# Editing a minibinder against ribosomal protein eS24

A leucine on a short loop is the landmark of this site on the small ribosomal subunit protein eS24, from a Candidatus Bathyarchaeota archaeon. An aspartate and another leucine flank it, with polar strand residues and a helix nearby. The binder is a helical minibinder of 83 residues.

Target sequence: MKFEVKIMDTKRNDLLRRNEVFFIVSHNGPTPSRIEIREKLANLLRIDVDRVYIVRMKTMTGARNTKGEAHIYDSPEQAKAIEPKHIIARNTPQKEEGEK

Starting binder: NEESEESFEAFRERRREMFRQAMDYIEENYSEEERSEKERDVRLTFRLWFRMFRRAKSEEERREMYRRFLSDAERIMKVLARQ

The two are predicted to dock like this:
Amino acid sequence: MKFEVKIMDTKRNDLLRRNEVFFIVSHNGPTPSRIEIREKLANLLRIDVDRVYIVRMKTMTGARNTKGEAHIYDSPEQAKAIEPKHIIARNTPQKEEGEK
Amino acid sequence: NEESEESFEAFRERRREMFRQAMDYIEENYSEEERSEKERDVRLTFRLWFRMFRRAKSEEERREMYRRFLSDAERIMKVLARQ
């Protein structure tokens, strides 16, 4: 799926040891999934995807842009400790049967 | 185990002490507008350490969690002081 991610702003939260990243996704088709965007951000920043969590996404009706916010923790352990369980679940890839 | 109970009590006492220190610092040094975010974040971090310490299964793990807690609590105070 073809889309572009642009980081608009990054705020450092040193108490929680994470970056709070605001981004825009430009897309020609359907809105990309959280999983796809998460992987794109990790690749763009050359970091472990297990440090990246999409916490908010908003697409305008008919728009080709989606605004979002991600939390990027200093380590996967910090993420699992701080990020709410429902956000972690939304950022966990679903496996199809037979994949192993 | 008497050693396990003593280490847990030492952790609880030190955690309470460091938490109060951080919260007092925030109240004395941050504007009312800034305080709530800092207080929330400090609470999350200290709650994390309590949970991690309780989940440790051996005395060696407890000592490692305690050392990491002390290091992190000190870091937190330094972060608060830079602002």

All structures and binding changes here are a computer model's predictions, not experimental observations.

At the start, the binder's second and third helices meet the target's loop, D14, L15 and L16, while binder L48 reaches target A81 on the helix. Binder E37 and D72 form salt bridges with target K11 and R17. Each variant is made from the best design so far, the incumbent, and compared with it. Edits are always to the binder.

## 1. D41→N

Q: What does D41→N do in the second helix?

A: The predicted effect is strongly negative. Binder D41 hydrogen-bonds to target N13 and lies against L15 and L16. Asparagine is about the same size but uncharged, and with it the model cannot place the binder reliably. The carboxylate may be the better partner for N13's amide.

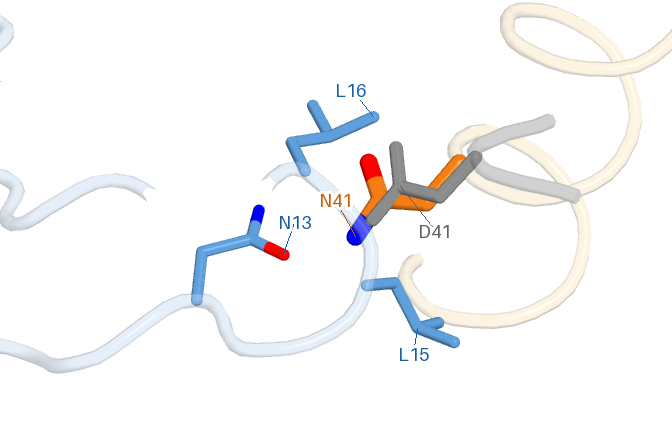
D41→N beside target N13, L15 and L16, with the old side chain gray, the new one orange and target residues blue. Each close-up shows one of several predicted models, with close polar atoms joined by dashes; a bond that most other predictions lack is treated as absent in the text.

## 2. L48→V and R75→F

Q: How do L48→V and R75→F fare together?

A: The modelled interaction gets much weaker. Binder L48 touches target A81, while R75, in the third helix, hydrogen-bonds to the backbone of D14 and L15 and rests against R17. Valine is shorter and phenylalanine cannot donate those bonds. The variant has no dependable pose, and either edit could be responsible.

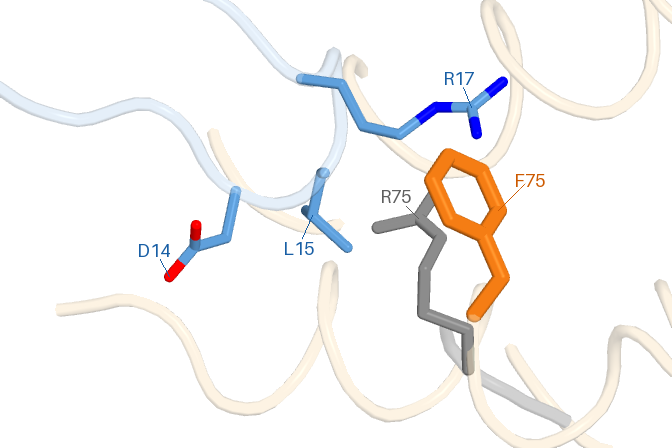
R75→F laid onto the earlier pose, with target D14, L15 and R17.

## 3. M18→L and S71→A

Q: What comes of M18→L in the first helix with S71→A in the third?

A: The predicted effect is positive, and this variant becomes the incumbent. Neither position holds a lasting contact with the target before or after, so contacts do not explain the gain. Leucine and alanine both suit helices and might steady the fold, but their contributions cannot be separated.

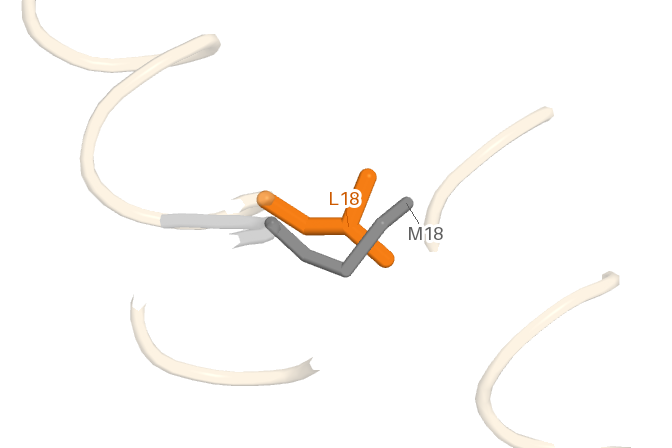
M18→L, with no target residue near enough to draw.

## 4. D41→E

Q: What happens with D41→E?

A: The modelled interaction weakens sharply. Glutamate keeps the charge but adds a methylene where aspartate meets target N13, L15 and L16, and no trustworthy pose emerges. Charge alone is evidently not enough: the carboxylate probably has to sit at the right distance from the helix.

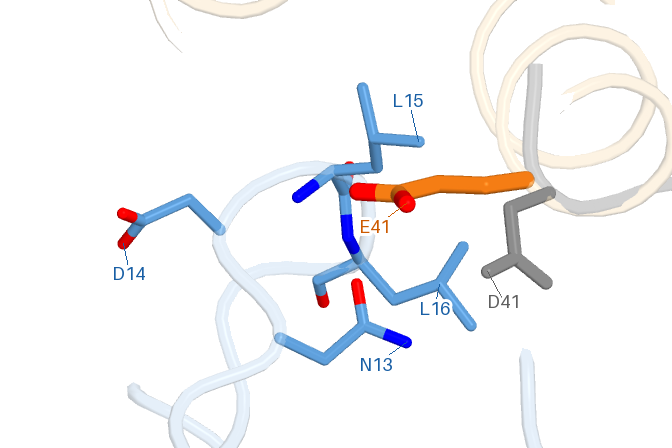
D41→E laid onto the earlier pose, with target N13, D14, L15 and L16.

## 5. D72→A and R75→K

Q: How does the third helix respond to D72→A with R75→K?

A: The predicted effect is heavily negative. In the incumbent, D72 forms a salt bridge with target R17, and R75 bonds to the backbone of D14. Alanine removes the acid, while lysine keeps a positive charge near R17 without arginine's flat, multi-donor tip. Either change might explain why the binder's placement becomes uncertain.

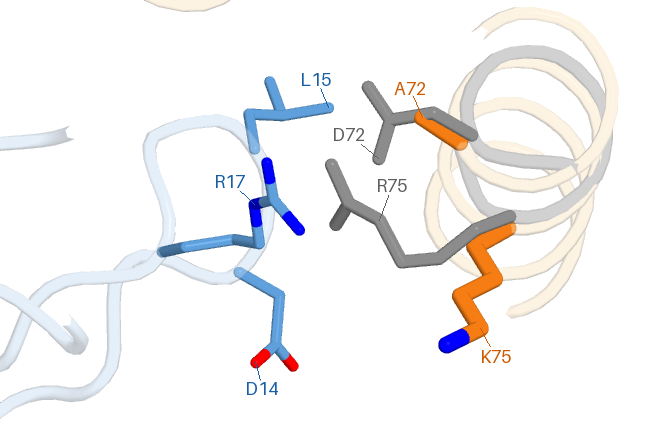
R75→K and D72→A laid onto the earlier pose, with target D14, L15 and R17.

## 6. D41→R

Q: And D41→R?

A: The modelled interaction is far weaker, and no convincing complex forms. A long, positive side chain replaces the short acid that bonds to target N13. It plausibly crowds L15 and L16, and it brings like charge toward a segment that already carries R17 and R18.

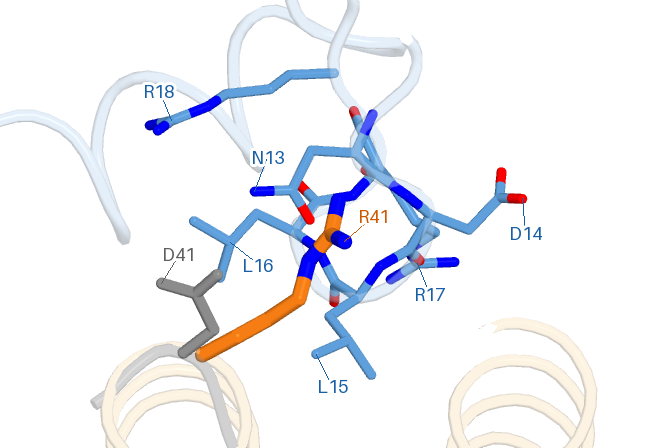
D41→R laid onto the earlier pose, with the target segment from N13 to R18.

## 7. M52→H and R82→H

Q: What follows from M52→H in the second helix and R82→H in the third?

A: The predicted effect is negative, so the incumbent stays. Neither the old residues nor the histidines touch the target consistently, which leaves the loss unexplained by contacts. Histidine is less favorable in helices than methionine or arginine, so an indirect cost is possible.

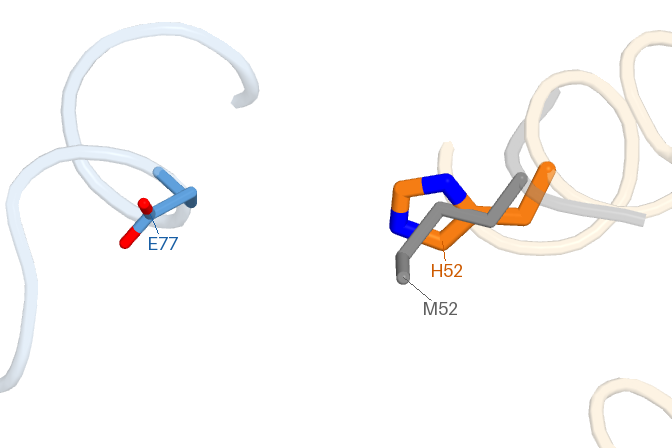
M52→H, with target E77.

## 8. D41→L and R75→Y

Q: What is the result of combining D41→L and R75→Y?

A: The modelled interaction gets much weaker, with no reliable pose. Leucine might seem a match for target L15 and L16, but its side chain cannot bond to N13. Tyrosine puts a bulky ring where arginine reaches the backbone of D14. Both polar links are altered at once, so neither can be singled out.

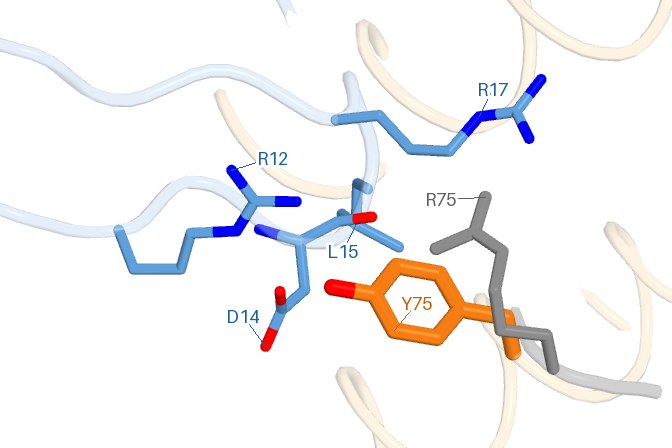
R75→Y laid onto the earlier pose, with target R12, D14, L15 and R17.

## 9. L80→F

Q: What does L80→F do near the end of the third helix?

A: Its predicted effect is strongly negative. Binder L80 nestles against target L15, and with phenylalanine the model no longer settles on a pose. Both side chains are hydrophobic, so shape is the likely problem: a rigid ring may intrude on the space L15 occupies.

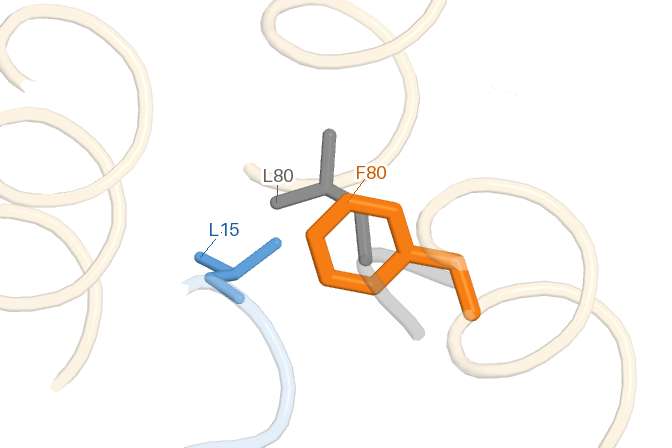
L80→F, with target L15.

## 10. D41→N and L48→M

Q: How does D41→N fare when paired with L48→M?

A: The modelled interaction gets weaker. N41 still lies against target L15 and L16 but lacks the hydrogen bond to N13. M48 keeps the contact with A81 and adds I82, while binder K38 and L44 pick up contacts with L15 and L16, respectively. The lost bond may outweigh this extra packing. The drop is milder than for D41→N in variant 1, although that variant also lacked L18 and A71.

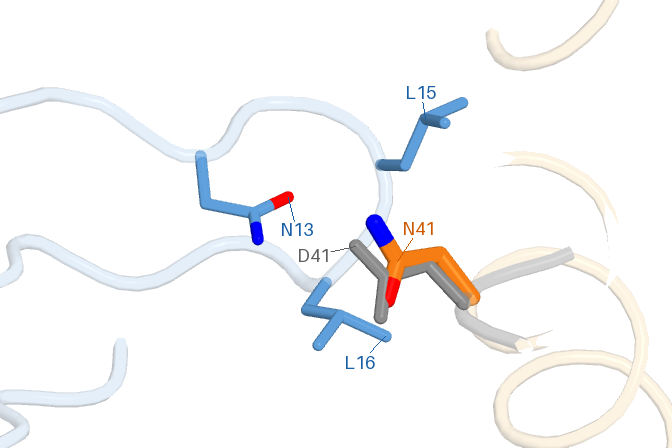
D41→N, with target N13, L15 and L16.

## 11. R75→A

Q: What happens with R75→A on its own?

A: The predicted effect is negative. Arginine's bond to the backbone of target D14 and its contact with R17 disappear. The binder adopts a different pose, in which A75 touches I82. This suggests that R75 helps set the binder's orientation, a role worth more than the cost of lying near the like-charged R17.

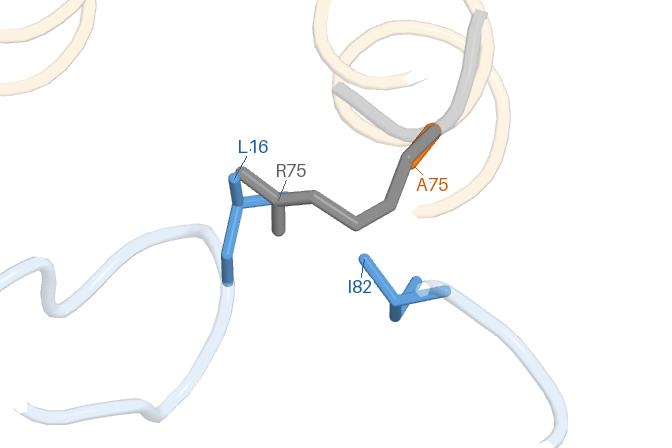
R75→A with the old binder laid onto the new pose, beside target L16 and I82.

## 12. D41→V and I76→A

Q: What comes of D41→V together with I76→A?

A: The modelled interaction weakens greatly, and the pose becomes unreliable. Valine offers no hydrogen bond to target N13, and alanine removes most of the third-helix side chain that touches L15 in the incumbent. Since every earlier replacement of D41 also loses, this variant says little about position 76 alone.

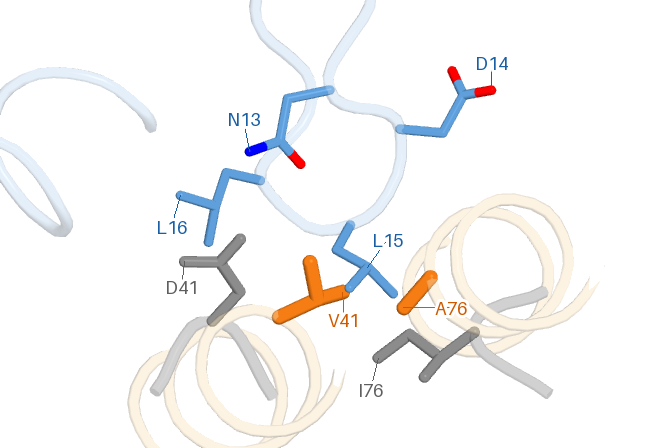
D41→V and I76→A laid onto the earlier pose, with target N13, D14, L15 and L16.

## 13. L48→M and I76→V

Q: What about L48→M with I76→V?

A: The modelled interaction gets stronger, and both edits pass into the new incumbent. M48 spans target A81 and I82, where leucine reaches only A81. The smaller V76 still touches L15, and binder L44 gains contact with L16. Methionine's longer, flexible chain plausibly suits this nonpolar patch of the target's helix, though neither edit is tested alone.

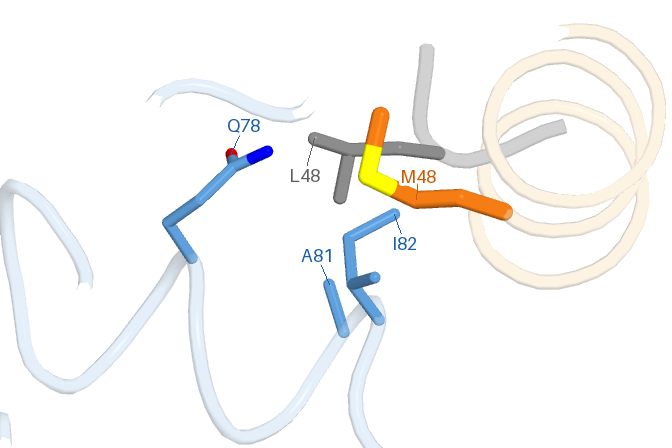
L48→M, with target Q78, A81 and I82.

## 14. A73→G

Q: What does A73→G do in the third helix?

A: The predicted effect is positive, and G73 is carried forward. Neither residue makes a persistent contact with the target, so the contacts offer no explanation. Glycine usually destabilizes a helix; perhaps dropping the methyl group lets the binder's helices settle differently, but that is conjecture.

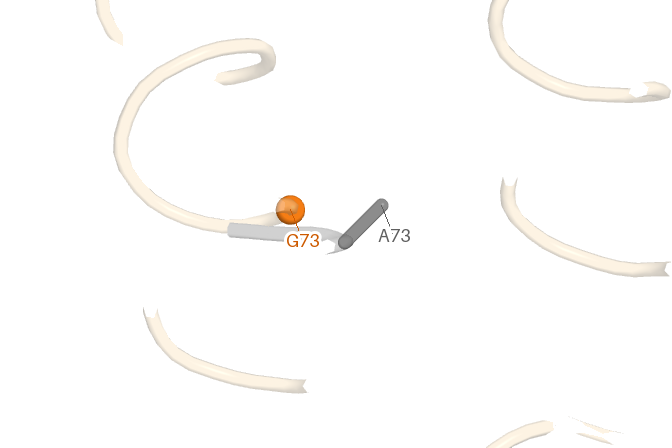
A73→G, with no target residue near enough to draw.

## 15. V79→N

Q: How does V79→N fare, further along that helix?

A: The modelled interaction is much weaker. Binder V79 sits against target D14 and L15, whereas asparagine keeps only the L15 contact. A polar amide beside a leucine probably gives up favorable contact with water without finding a hydrogen-bond partner in return.

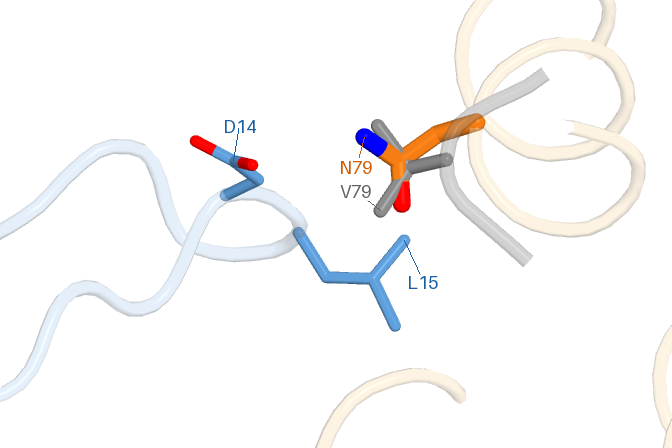
V79→N, with target D14 and L15.

## 16. M48→R and V79→H

Q: What is the outcome of M48→R with V79→H?

A: The predicted effect is severely negative, and the model finds no dependable placement. Arginine brings charge to where methionine covers target A81 and I82. Histidine brings a polar ring to where valine meets D14 and L15. Both nonpolar contacts are probably disturbed, but the loss cannot be divided between them.

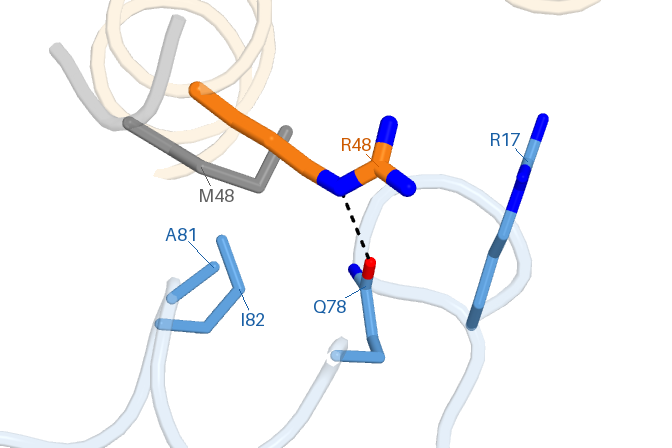
M48→R, with target R17, Q78, A81 and I82.

## 17. D72→H and V76→T

Q: What do D72→H and V76→T do together?

A: The modelled interaction gets weaker. The salt bridge to target R17 goes, and H72 finds no stable contact in its place. Threonine has valine's shape with a hydroxyl for one methyl, and it only grazes L15. Binder R75 also loses the hydrogen bond it makes to L15's backbone in the incumbent. Any of these losses could contribute.

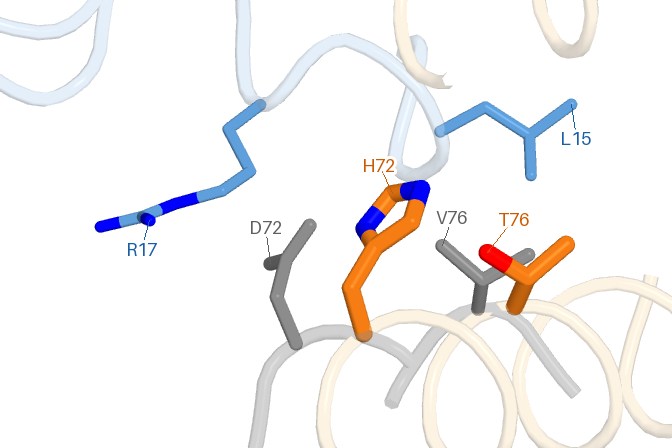
V76→T and D72→H, with target L15 and R17.

## 18. T45→V

Q: What does T45→V do in the second helix?

A: The predicted effect is positive, making this variant the incumbent. Threonine and valine both just brush target L15, L16 and I82, so no new contact explains the gain. Those neighbors are all hydrophobic, and a methyl group probably suits them better than a hydroxyl.

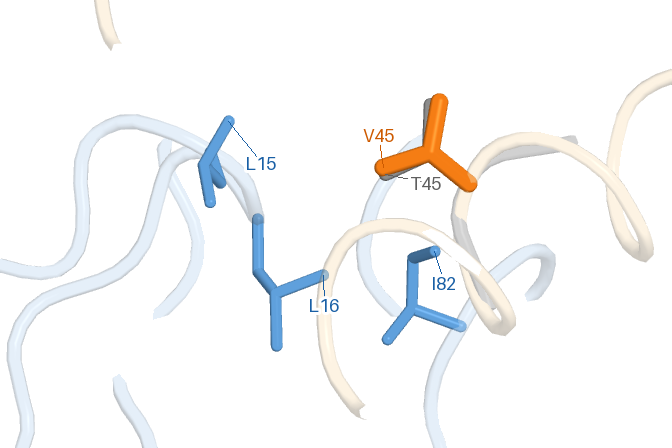
T45→V, with target L15, L16 and I82.

## The resulting design

Variant 18 is the best overall. It carries M18→L, T45→V, L48→M, S71→A, A73→G and I76→V. Its modelled interaction is far stronger than that of the starting binder, and its interface is predicted with confidence.

Final binder: NEESEESFEAFRERRRELFRQAMDYIEENYSEEERSEKERDVRLVFRMWFRMFRRAKSEEERREMYRRFLADGERVMKVLARQ

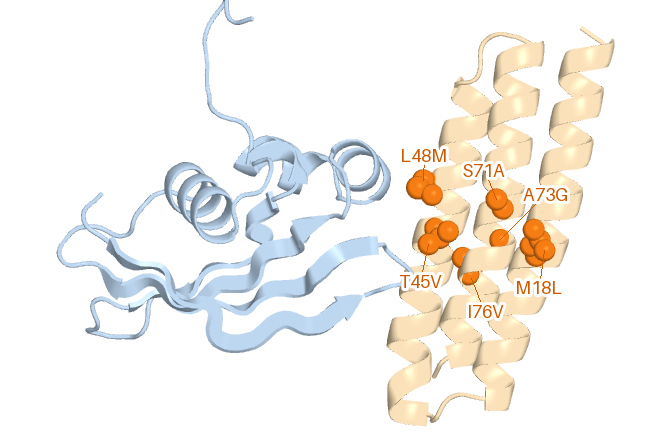
The whole final complex, with the target pale blue, the binder pale orange and side chains that differ from the start as orange spheres.

## What this target wants from a binder

The predictions favor a close-fitting, nonpolar surround for target L15 and L16, supplied by binder L44, V76, V79 and L80, with V45 at its edge. Methionine at 48 extends that surface to target A81 and I82, though its benefit appears only alongside I76→V.

They also favor precise polar contacts around the loop. Binder position 41 needs aspartate to bond to target N13, as every variant that replaces it loses. Position 75 does best as arginine, bonding to the backbone of D14 and L15. Aspartate at 72 pairs with target R17, though it is only ever changed alongside another edit. In the final model, binder E37 and R82 form salt bridges with target K11 and D14, and binder R51 bonds to the backbone of A81; none of these is tested alone.

The modelled results argue against changing the length or charge of D41, removing R75, placing an aromatic ring at 80 or putting a polar residue at 79. Paired edits also caution against charge at 48 and a hydroxyl at 76. The predicted gains come with modest changes that preserve the polar anchors, some at positions that make no lasting contact with the target.